# Substitutions in a helical minibinder against a YCII-related protein

The starting design is an 84-residue minibinder that rests its second and third helices against a YCII-related domain-containing protein from Halothiobacillus.

Target sequence: MHFVIHAIDHPDSLTGRLAHRADHRKRIEVLLNEGRLVTAGPLPNKVEADPNISGFSGSLIIADFPDEASARAWADTDPYVLNGIYAQIRVYPYLQTFSASPSNSAEAIN

Starting design: SAAEEAAMERQARRLLREVRRLRREARRQGADPKIRALLALIERKLQRVQREQARGRFDREIRMELDDIEFQLDVLDRILKASQ

A model of the two together, with the target as the first chain:
Amino acid sequence: MHFVIHAIDHPDSLTGRLAHRADHRKRIEVLLNEGRLVTAGPLPNKVEADPNISGFSGSLIIADFPDEASARAWADTDPYVLNGIYAQIRVYPYLQTFSASPSNSAEAIN
Amino acid sequence: SAAEEAAMERQARRLLREVRRLRREARRQGADPKIRALLALIERKLQRVQREQARGRFDREIRMELDDIEFQLDVLDRILKASQ
């Protein structure tokens, strides 16, 4: 089952994100290597600014977990939680009915 | 391969010069203490990487660490330039 993990940052999270980036990315890469990752990325504060300067308001991660409790447990142990970057985490079930296919990837089914 | 190992050594040397330059710039402009602390940490990591390379270590972990440091320094450089 897919779950959305929507993380909300504390203010001024940029330096903390940068400092703990490697450990955070390792956890995402595990999901990717297990074929469980739908998508992951940070949420920029501003549309038309360099997000590496203007910073981020949170993260969006969509991945496969056995149940909601396992998704939340995985999210609650993130380095960004443990180091005070994420202020809040929201978890929702997700059904992927549309997706874009990258070049030379398997076709998306509508 | 010997060519890949030489490239990783050149990368580490270049990044060490870069972090030292950024630390001087951060001190000159009185940058945020968190930025200055992160730059100091990165320099220590690069010195450790160079010691590991001198002992013949060029594995995937070293490569990934160098690539992450390069990304961190690119971002920190942009932050310091925007603060001038």
């Amino acid at each position: 089952m897919h779950f959305v993990i929507h993380a909300i940052d504390h203010p001024d999270s940029l330096t903390g994100r940068l400092a703990h980036r490697a450990d955070h990315r390792k956890r995402i890469e595990v999901l990717l290597n297990e074929g469980r990752l739908v998508t992951a990325g940070p949420l920029p504060n501003k549309v038309e600014a360099d997000p590496n300067i203007s910073g981020f308001s949170g993260s969006l991660i969509i991945a496969d977990f056995p149940d909601e409790a396992s998704a939340r447990a995985w999210a609650d142990t993130d380095p960004y939680v443990l180091n005070g970057i994420y202020a809040q985490i929201r978890v929702y079930p997700y059904l992927q009915t549309f997706s874009a296919s990258p070049s030379n990837s398997a076709e998306a089914i509508n | 391969s010997a060519a890949e190992e030489a490239a990783m050594e050149r990368q580490a040397r270049r990044l060490l010069r870069e972090v030292r330059r950024l630390r001087r710039e951060a001190r000159r402009q009185g940058a945020d203490p968190k930025i200055r602390a992160l730059l100091a940490l990165i320099e220590r990591k690069l010195q450790r990487v160079q010691r590991e390379q001198a002992r013949g270590r060029f594995d995937r972990e070293i490569r990934m660490e160098l690539d992450d440091i390069e990304f961190q320094l690119d971002v920190l450089d942009r932050i310091l330039k925007a603060s001038q």

Binder Leu38, Phe71, Gln72, Val75 and Leu76 surround target Leu18, and Gln72 also hydrogen-bonds to its backbone. Binder Asp68 and Arg78 form salt bridges with target Arg21 and Asp50, respectively, while binder Ile79 meets target Ile53.

All structures and binding outcomes here come from computation, not experiment. Each mutant carries substitutions in the binder and is compared with the template, the best design up to that point.

## 1. Asp68→Thr

Asp68→Thr is predicted to weaken binding greatly. The helix 3 aspartate pairs with target Arg21 and touches target Ala22, whereas the mutant cannot be placed reliably on the target. Loss of the complementary charge is a likely cause, and Asp68 stays.

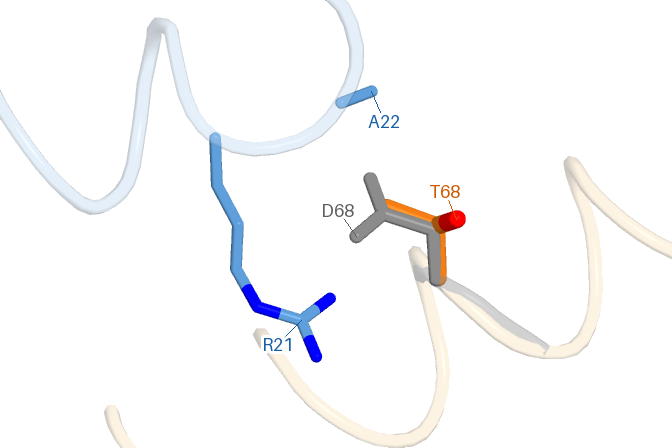
Asp68→Thr overlaid on the template's pose, with the old side chain gray, the new one orange and target Arg21 and Ala22 blue. Throughout, dashed lines are the polar contacts of just the one model drawn; the discussion ignores those that don't recur across predictions.

## 2. Ile35→Asn

With Ile35→Asn, predicted affinity is higher. The helix 2 isoleucine only grazes target Thr15, but asparagine hydrogen-bonds to it, suggesting that an amide suits this polar neighbour. Binder Phe71 also gains contact with target Glu107 and Ala108. This mutant becomes the template.

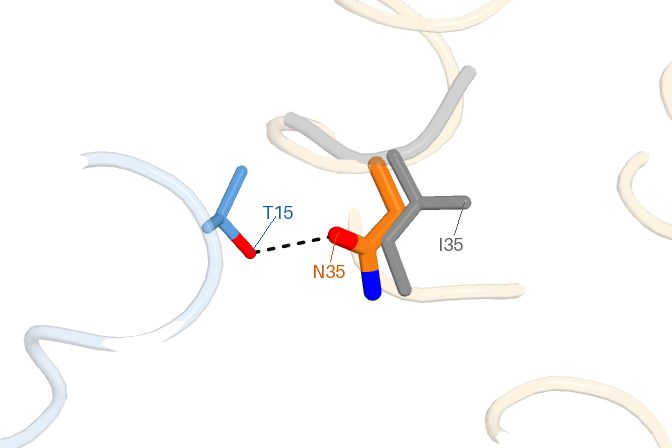
Ile35→Asn beside target Thr15.

## 3. Arg36→Gln/Leu41→Val/Arg60→Asp

Arg36→Gln/Leu41→Val/Arg60→Asp leaves predicted affinity about the same. None of these positions engages the target consistently, before or after. Binder Phe71 loses its contact with target Glu107, apparently at little cost. The template is unchanged.

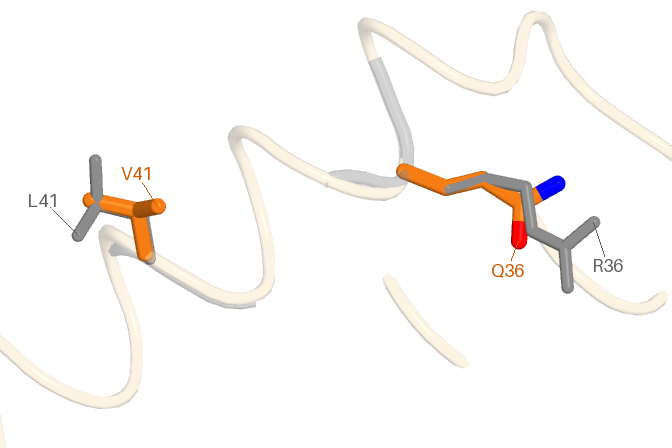
Arg36→Gln and Leu41→Val, with no target residue near enough to draw.

## 4. Ile62→Val

Ile62→Val comes out roughly level in the prediction. Neither side chain makes lasting contact with the target from this part of helix 3, which may explain the indifference. It is not adopted.

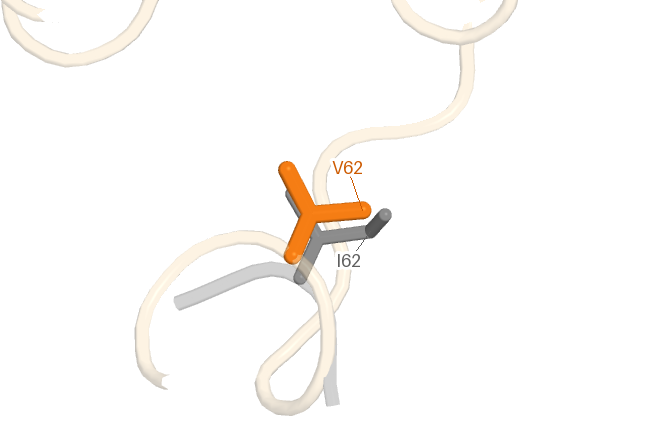
Ile62→Val, with no target residue within drawing range.

## 5. Leu38→Ala

Predicted affinity is far lower for Leu38→Ala. Leucine reaches from helix 2 to target Thr15, Leu18 and Ala19, and with alanine no dependable binding arrangement emerges. A methyl group probably cannot fill this hydrophobic space, so Leu38 remains.

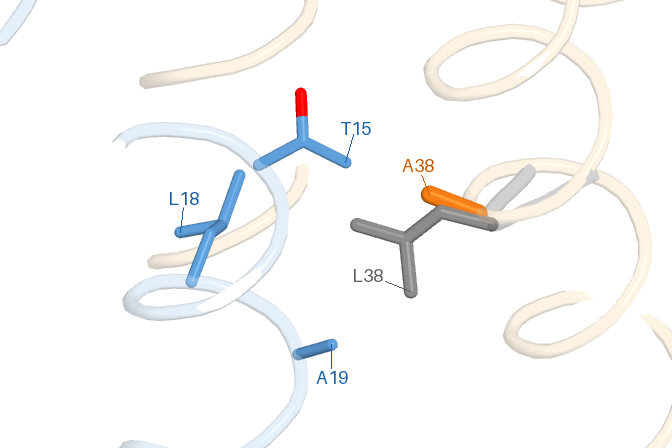
Leu38→Ala overlaid on the template's pose, with target Thr15, Leu18 and Ala19.

## 6. Ile79→Met

Ile79→Met makes little difference to predicted affinity. In the template, this helix 3 isoleucine lies against target Leu14 and Ile53; methionine keeps only the Leu14 contact. Touching Ile53 from here thus seems dispensable. The template keeps Ile79.

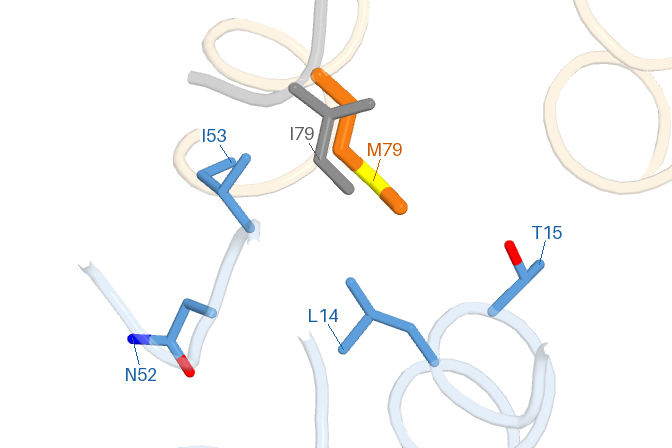
Ile79→Met with target Leu14, Thr15, Asn52 and Ile53.

## 7. Asn35→Ile/Met64→Glu/Ile79→Val

Asn35→Ile/Met64→Glu/Ile79→Val comes out ahead in the prediction. Restoring Ile35 gives up the hydrogen bond to target Thr15, position 64 has no persistent contact in either form, and the smaller Val79 only brushes target Leu14, Asn52 and Ile53. Binder Arg78 gains packing against target Asp50, while binder Phe71 leaves target Glu107 and binder Gln72 loses its hydrogen bond.

These contacts, mostly losses, do not explain the gain. Since Ile35 earlier trailed Asn35, the benefit plausibly lies with Glu64, Val79 or both. All three substitutions enter the template.

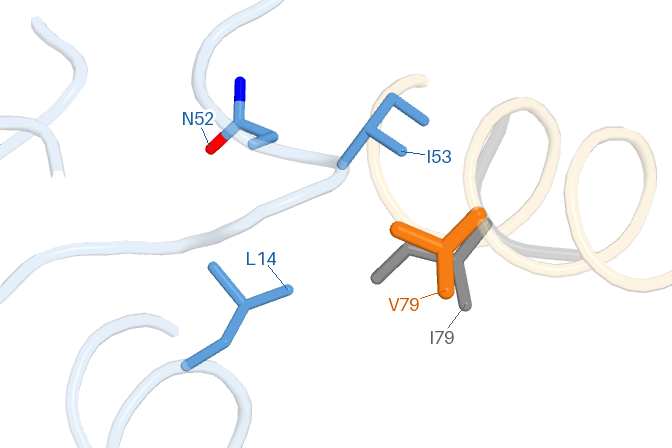
Ile79→Val with target Leu14, Asn52 and Ile53.

## 8. Lys34→Tyr/Glu61→His/Val75→Ile

Lys34→Tyr/Glu61→His/Val75→Ile is predicted to weaken binding sharply. In the template, Lys34 meets target Thr15, Glu61 has no regular partner, and Val75 sits against target Leu18 and Asn52. The mutant's placement is uncertain. Added bulk at 34 or 75 may crowd the interface, but no substitution is isolated, and none is kept.

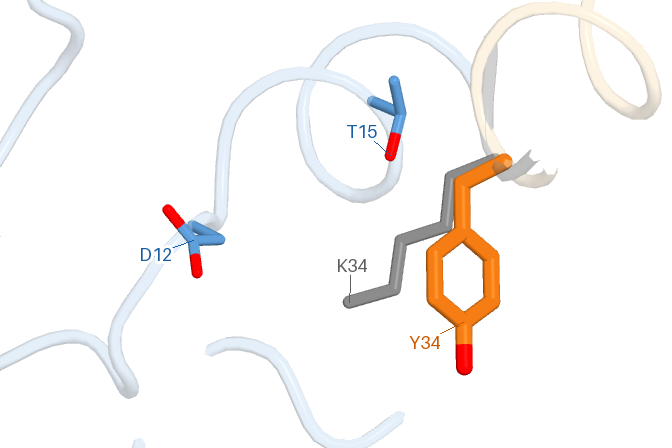
Lys34→Tyr overlaid on the template's pose, with target Asp12 and Thr15.

## 9. Lys34→Asn/Phe71→Tyr/Ala82→Phe

For Lys34→Asn/Phe71→Tyr/Ala82→Phe, predicted affinity is essentially unchanged. Each new side chain keeps its predecessor's target partners: Thr15 for position 34, Leu18 and Arg21 for 71, and Ile53 for 82. Binder Gln72 regains its hydrogen bond. Tyrosine presumably preserves the aromatic packing of phenylalanine. The template stands.

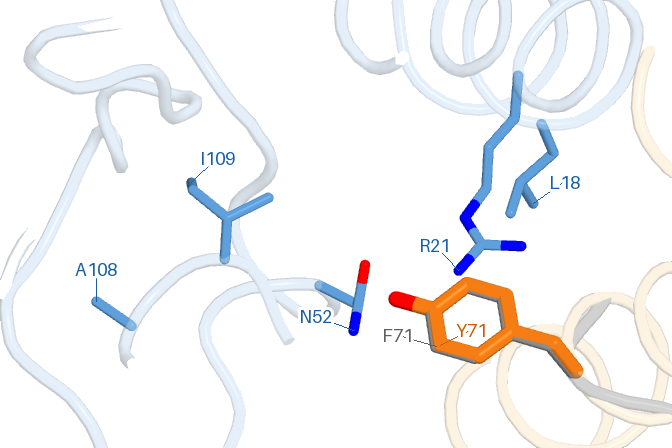
Phe71→Tyr among target Leu18, Arg21, Asn52, Ala108 and Ile109.

## 10. Phe71→Met/Leu76→His/Ala82→Leu

Phe71→Met/Leu76→His/Ala82→Leu falls far behind in the prediction. The template's Phe71 and Leu76 both contact target Leu18, and its Ala82 touches target Ile53; the mutant yields no trustworthy complex. Because mutant 9 accommodates a large hydrophobic residue at 82, losing the ring at 71 or adding polarity at 76 is the likelier cause. The mutant is dropped.

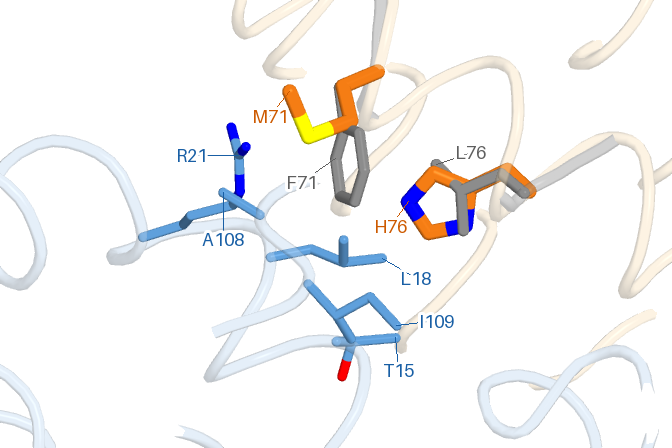
Phe71→Met and Leu76→His overlaid on the template's pose, with target Thr15, Leu18, Arg21, Ala108 and Ile109.

## 11. Leu38→Val

With Leu38→Val, predicted affinity is much lower. Valine retains target Ala19 but no longer reaches target Thr15 or Leu18, and binder Phe71 also loses Leu18. Together with the alanine mutant, this suggests that the site needs leucine's length as well as its hydrophobicity. Leu38 is retained.

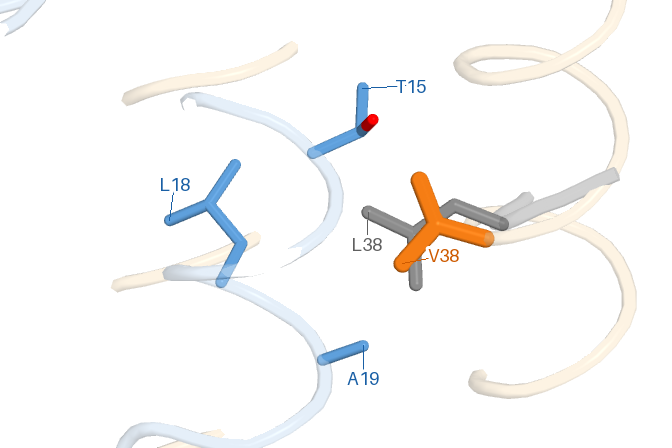
Leu38→Val facing target Thr15, Leu18 and Ala19.

## 12. Gln72→Ala

Gln72→Ala is predicted to strengthen binding. Both residues touch target Leu18, and the glutamine in this template has no hydrogen bond to the target to lose. With alanine, binder Asp68 gains contact with target Ala22 and binder Val75 with target Leu14. A small, helix-favoring residue may let helix 3 settle more snugly. Ala72 is carried forward.

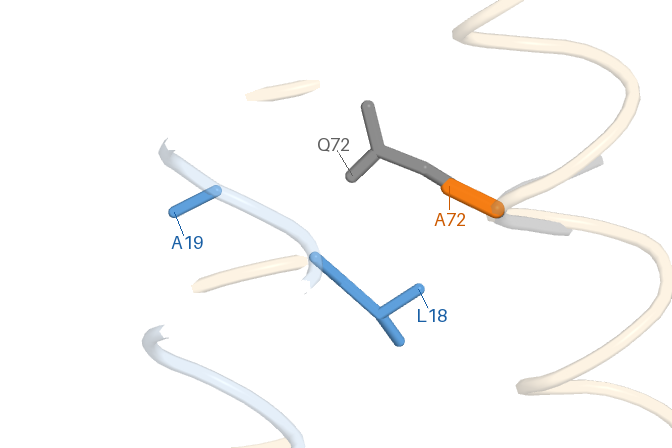
Gln72→Ala beside target Leu18 and Ala19.

## 13. Ala82→Arg

Ala82→Arg comes out behind in the prediction. Either residue contacts target Ile53 from the end of helix 3, so the contacts alone give no explanation. A charged side chain may suit this nonpolar partner less than alanine or phenylalanine does. Ala82 stays.

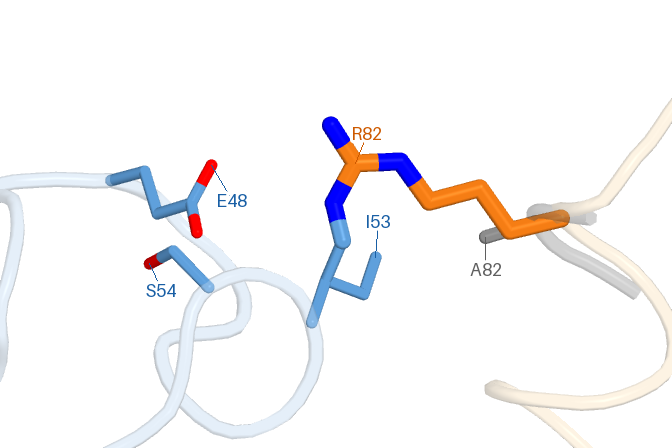
Ala82→Arg with target Glu48, Ile53 and Ser54.

## 14. Arg78→Tyr

Predicted affinity is far lower with Arg78→Tyr. Tyrosine hydrogen-bonds to target Asp50 and spreads across target Asn52 and Ile53, but the salt bridge to Asp50 is gone. The broader contact apparently cannot replace the charge pair, and the template keeps Arg78.

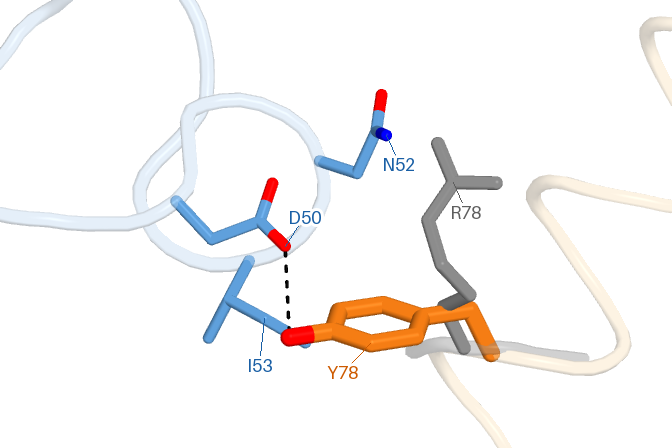
Arg78→Tyr with target Asp50, Asn52 and Ile53.

## 15. Phe58→His/Glu61→Asn/Val79→Ile

Phe58→His/Glu61→Asn/Val79→Ile is predicted to weaken binding considerably. Loop position 58 and helix position 61 have no stable target contact in either design, and Ile79, like valine, only skims target Leu14, Asn52 and Ile53. Binder Val75 loses target Leu14, and binder Arg78 loses its packing against target Asp50. The larger residue at 79 may hinder its neighbours, consistent with mutant 7, although the other substitutions could disturb the binder's fold. None is adopted.

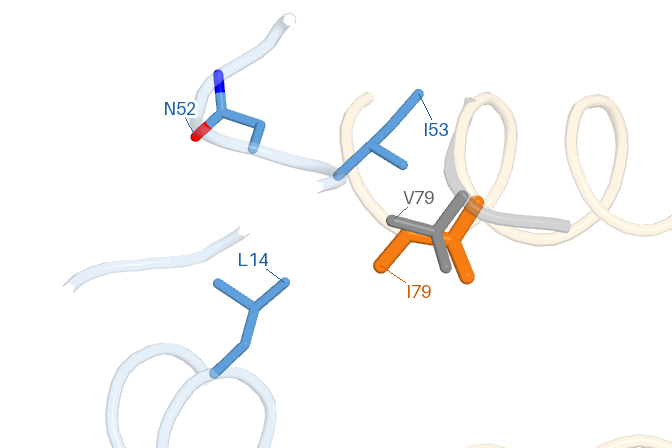
Val79→Ile with target Leu14, Asn52 and Ile53.

## 16. Phe71→Arg

Phe71→Arg ends up far behind in the prediction. The phenyl ring nestles among target Leu18, Arg21, Ala108 and Ile109, whereas arginine touches target Asn52 and brings its positive charge near Arg21. The binder shifts: its Lys34 leaves target Thr15, and its Leu38 leaves target Leu18 and Ala19.

In the new arrangement, binder Leu41 meets target His20 and binder Lys45 pairs with target Asp23, but binder Glu61 approaches the like-charged target Glu29. Repulsion and lost aromatic packing probably drive the shift. Phe71 remains.

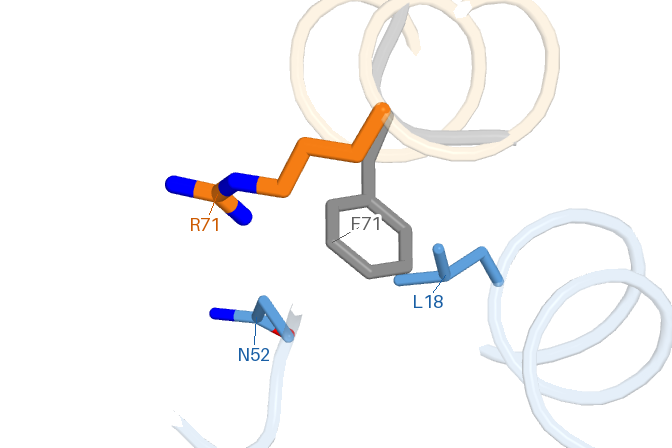
Phe71→Arg with the template overlaid on the new pose, showing target Leu18 and Asn52.

## 17. Arg36→Gln/Glu64→Met/Ala72→Gln

For Arg36→Gln/Glu64→Met/Ala72→Gln, predicted affinity is much lower. Position 36 stays out of regular contact, and position 64 trades a glancing contact with target Lys26 for one with target Glu29. Gln72 hydrogen-bonds to the backbone of target Leu18, yet binder Val75 loses target Leu14. Reversing mutant 12 likely accounts for part of the drop, and removing a negative charge near Lys26 may add to it. The template is kept.

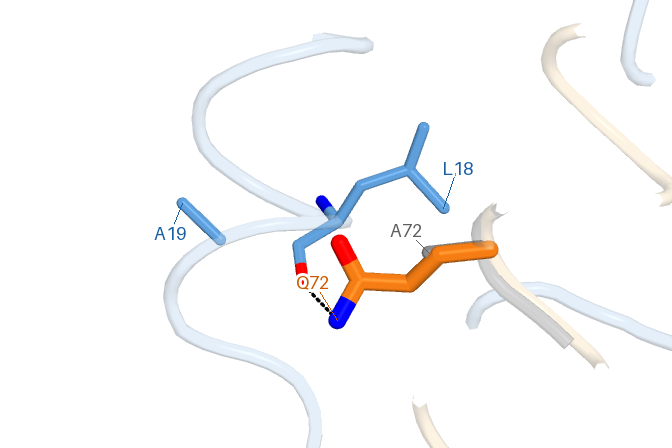
Ala72→Gln beside target Leu18 and Ala19.

## The final design and what the target favors

The best design is mutant 12, which differs from the start by Met64→Glu/Gln72→Ala/Ile79→Val. Its predicted affinity is far higher than the starting design's, and its interface is modelled with confidence.

Final design: SAAEEAAMERQARRLLREVRRLRREARRQGADPKIRALLALIERKLQRVQREQARGRFDREIREELDDIEFALDVLDRVLKASQ

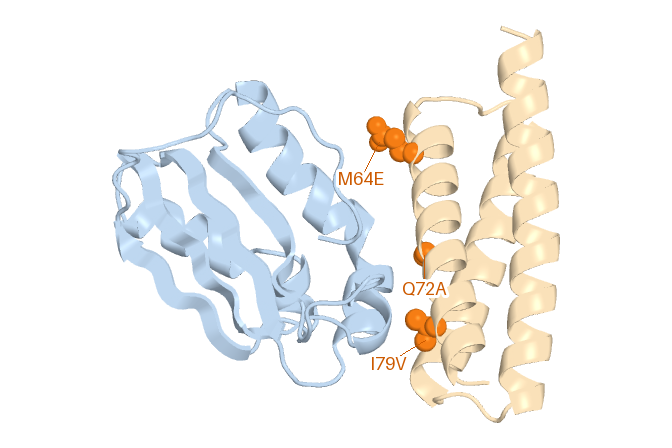
The final complex, with the target pale blue, the binder pale orange and side chains that differ from the start as orange spheres.

The predictions favor a close-fitting hydrophobic cluster around target Leu18. On the binder, this means leucine at 38, an aromatic ring at 71 and a small alanine at 72, which outperforms glutamine despite the latter's ability to hydrogen-bond. Val75 and Leu76 complete the cluster, although they are changed only alongside other positions. Two salt bridges flank it, calling for a negative side chain at 68 opposite target Arg21 and a positive one at 78 opposite target Asp50.

At the edges, the predictions favor a nonpolar residue at binder position 82 and, on evidence from combined substitutions only, Glu64 and Val79. Asn35 helps in the starting background but is absent from the final design. The changes they disfavor are shortening Leu38, removing either salt bridge, placing arginine at 71 or 82 and, less certainly, adding bulk at 75 or polarity at 76.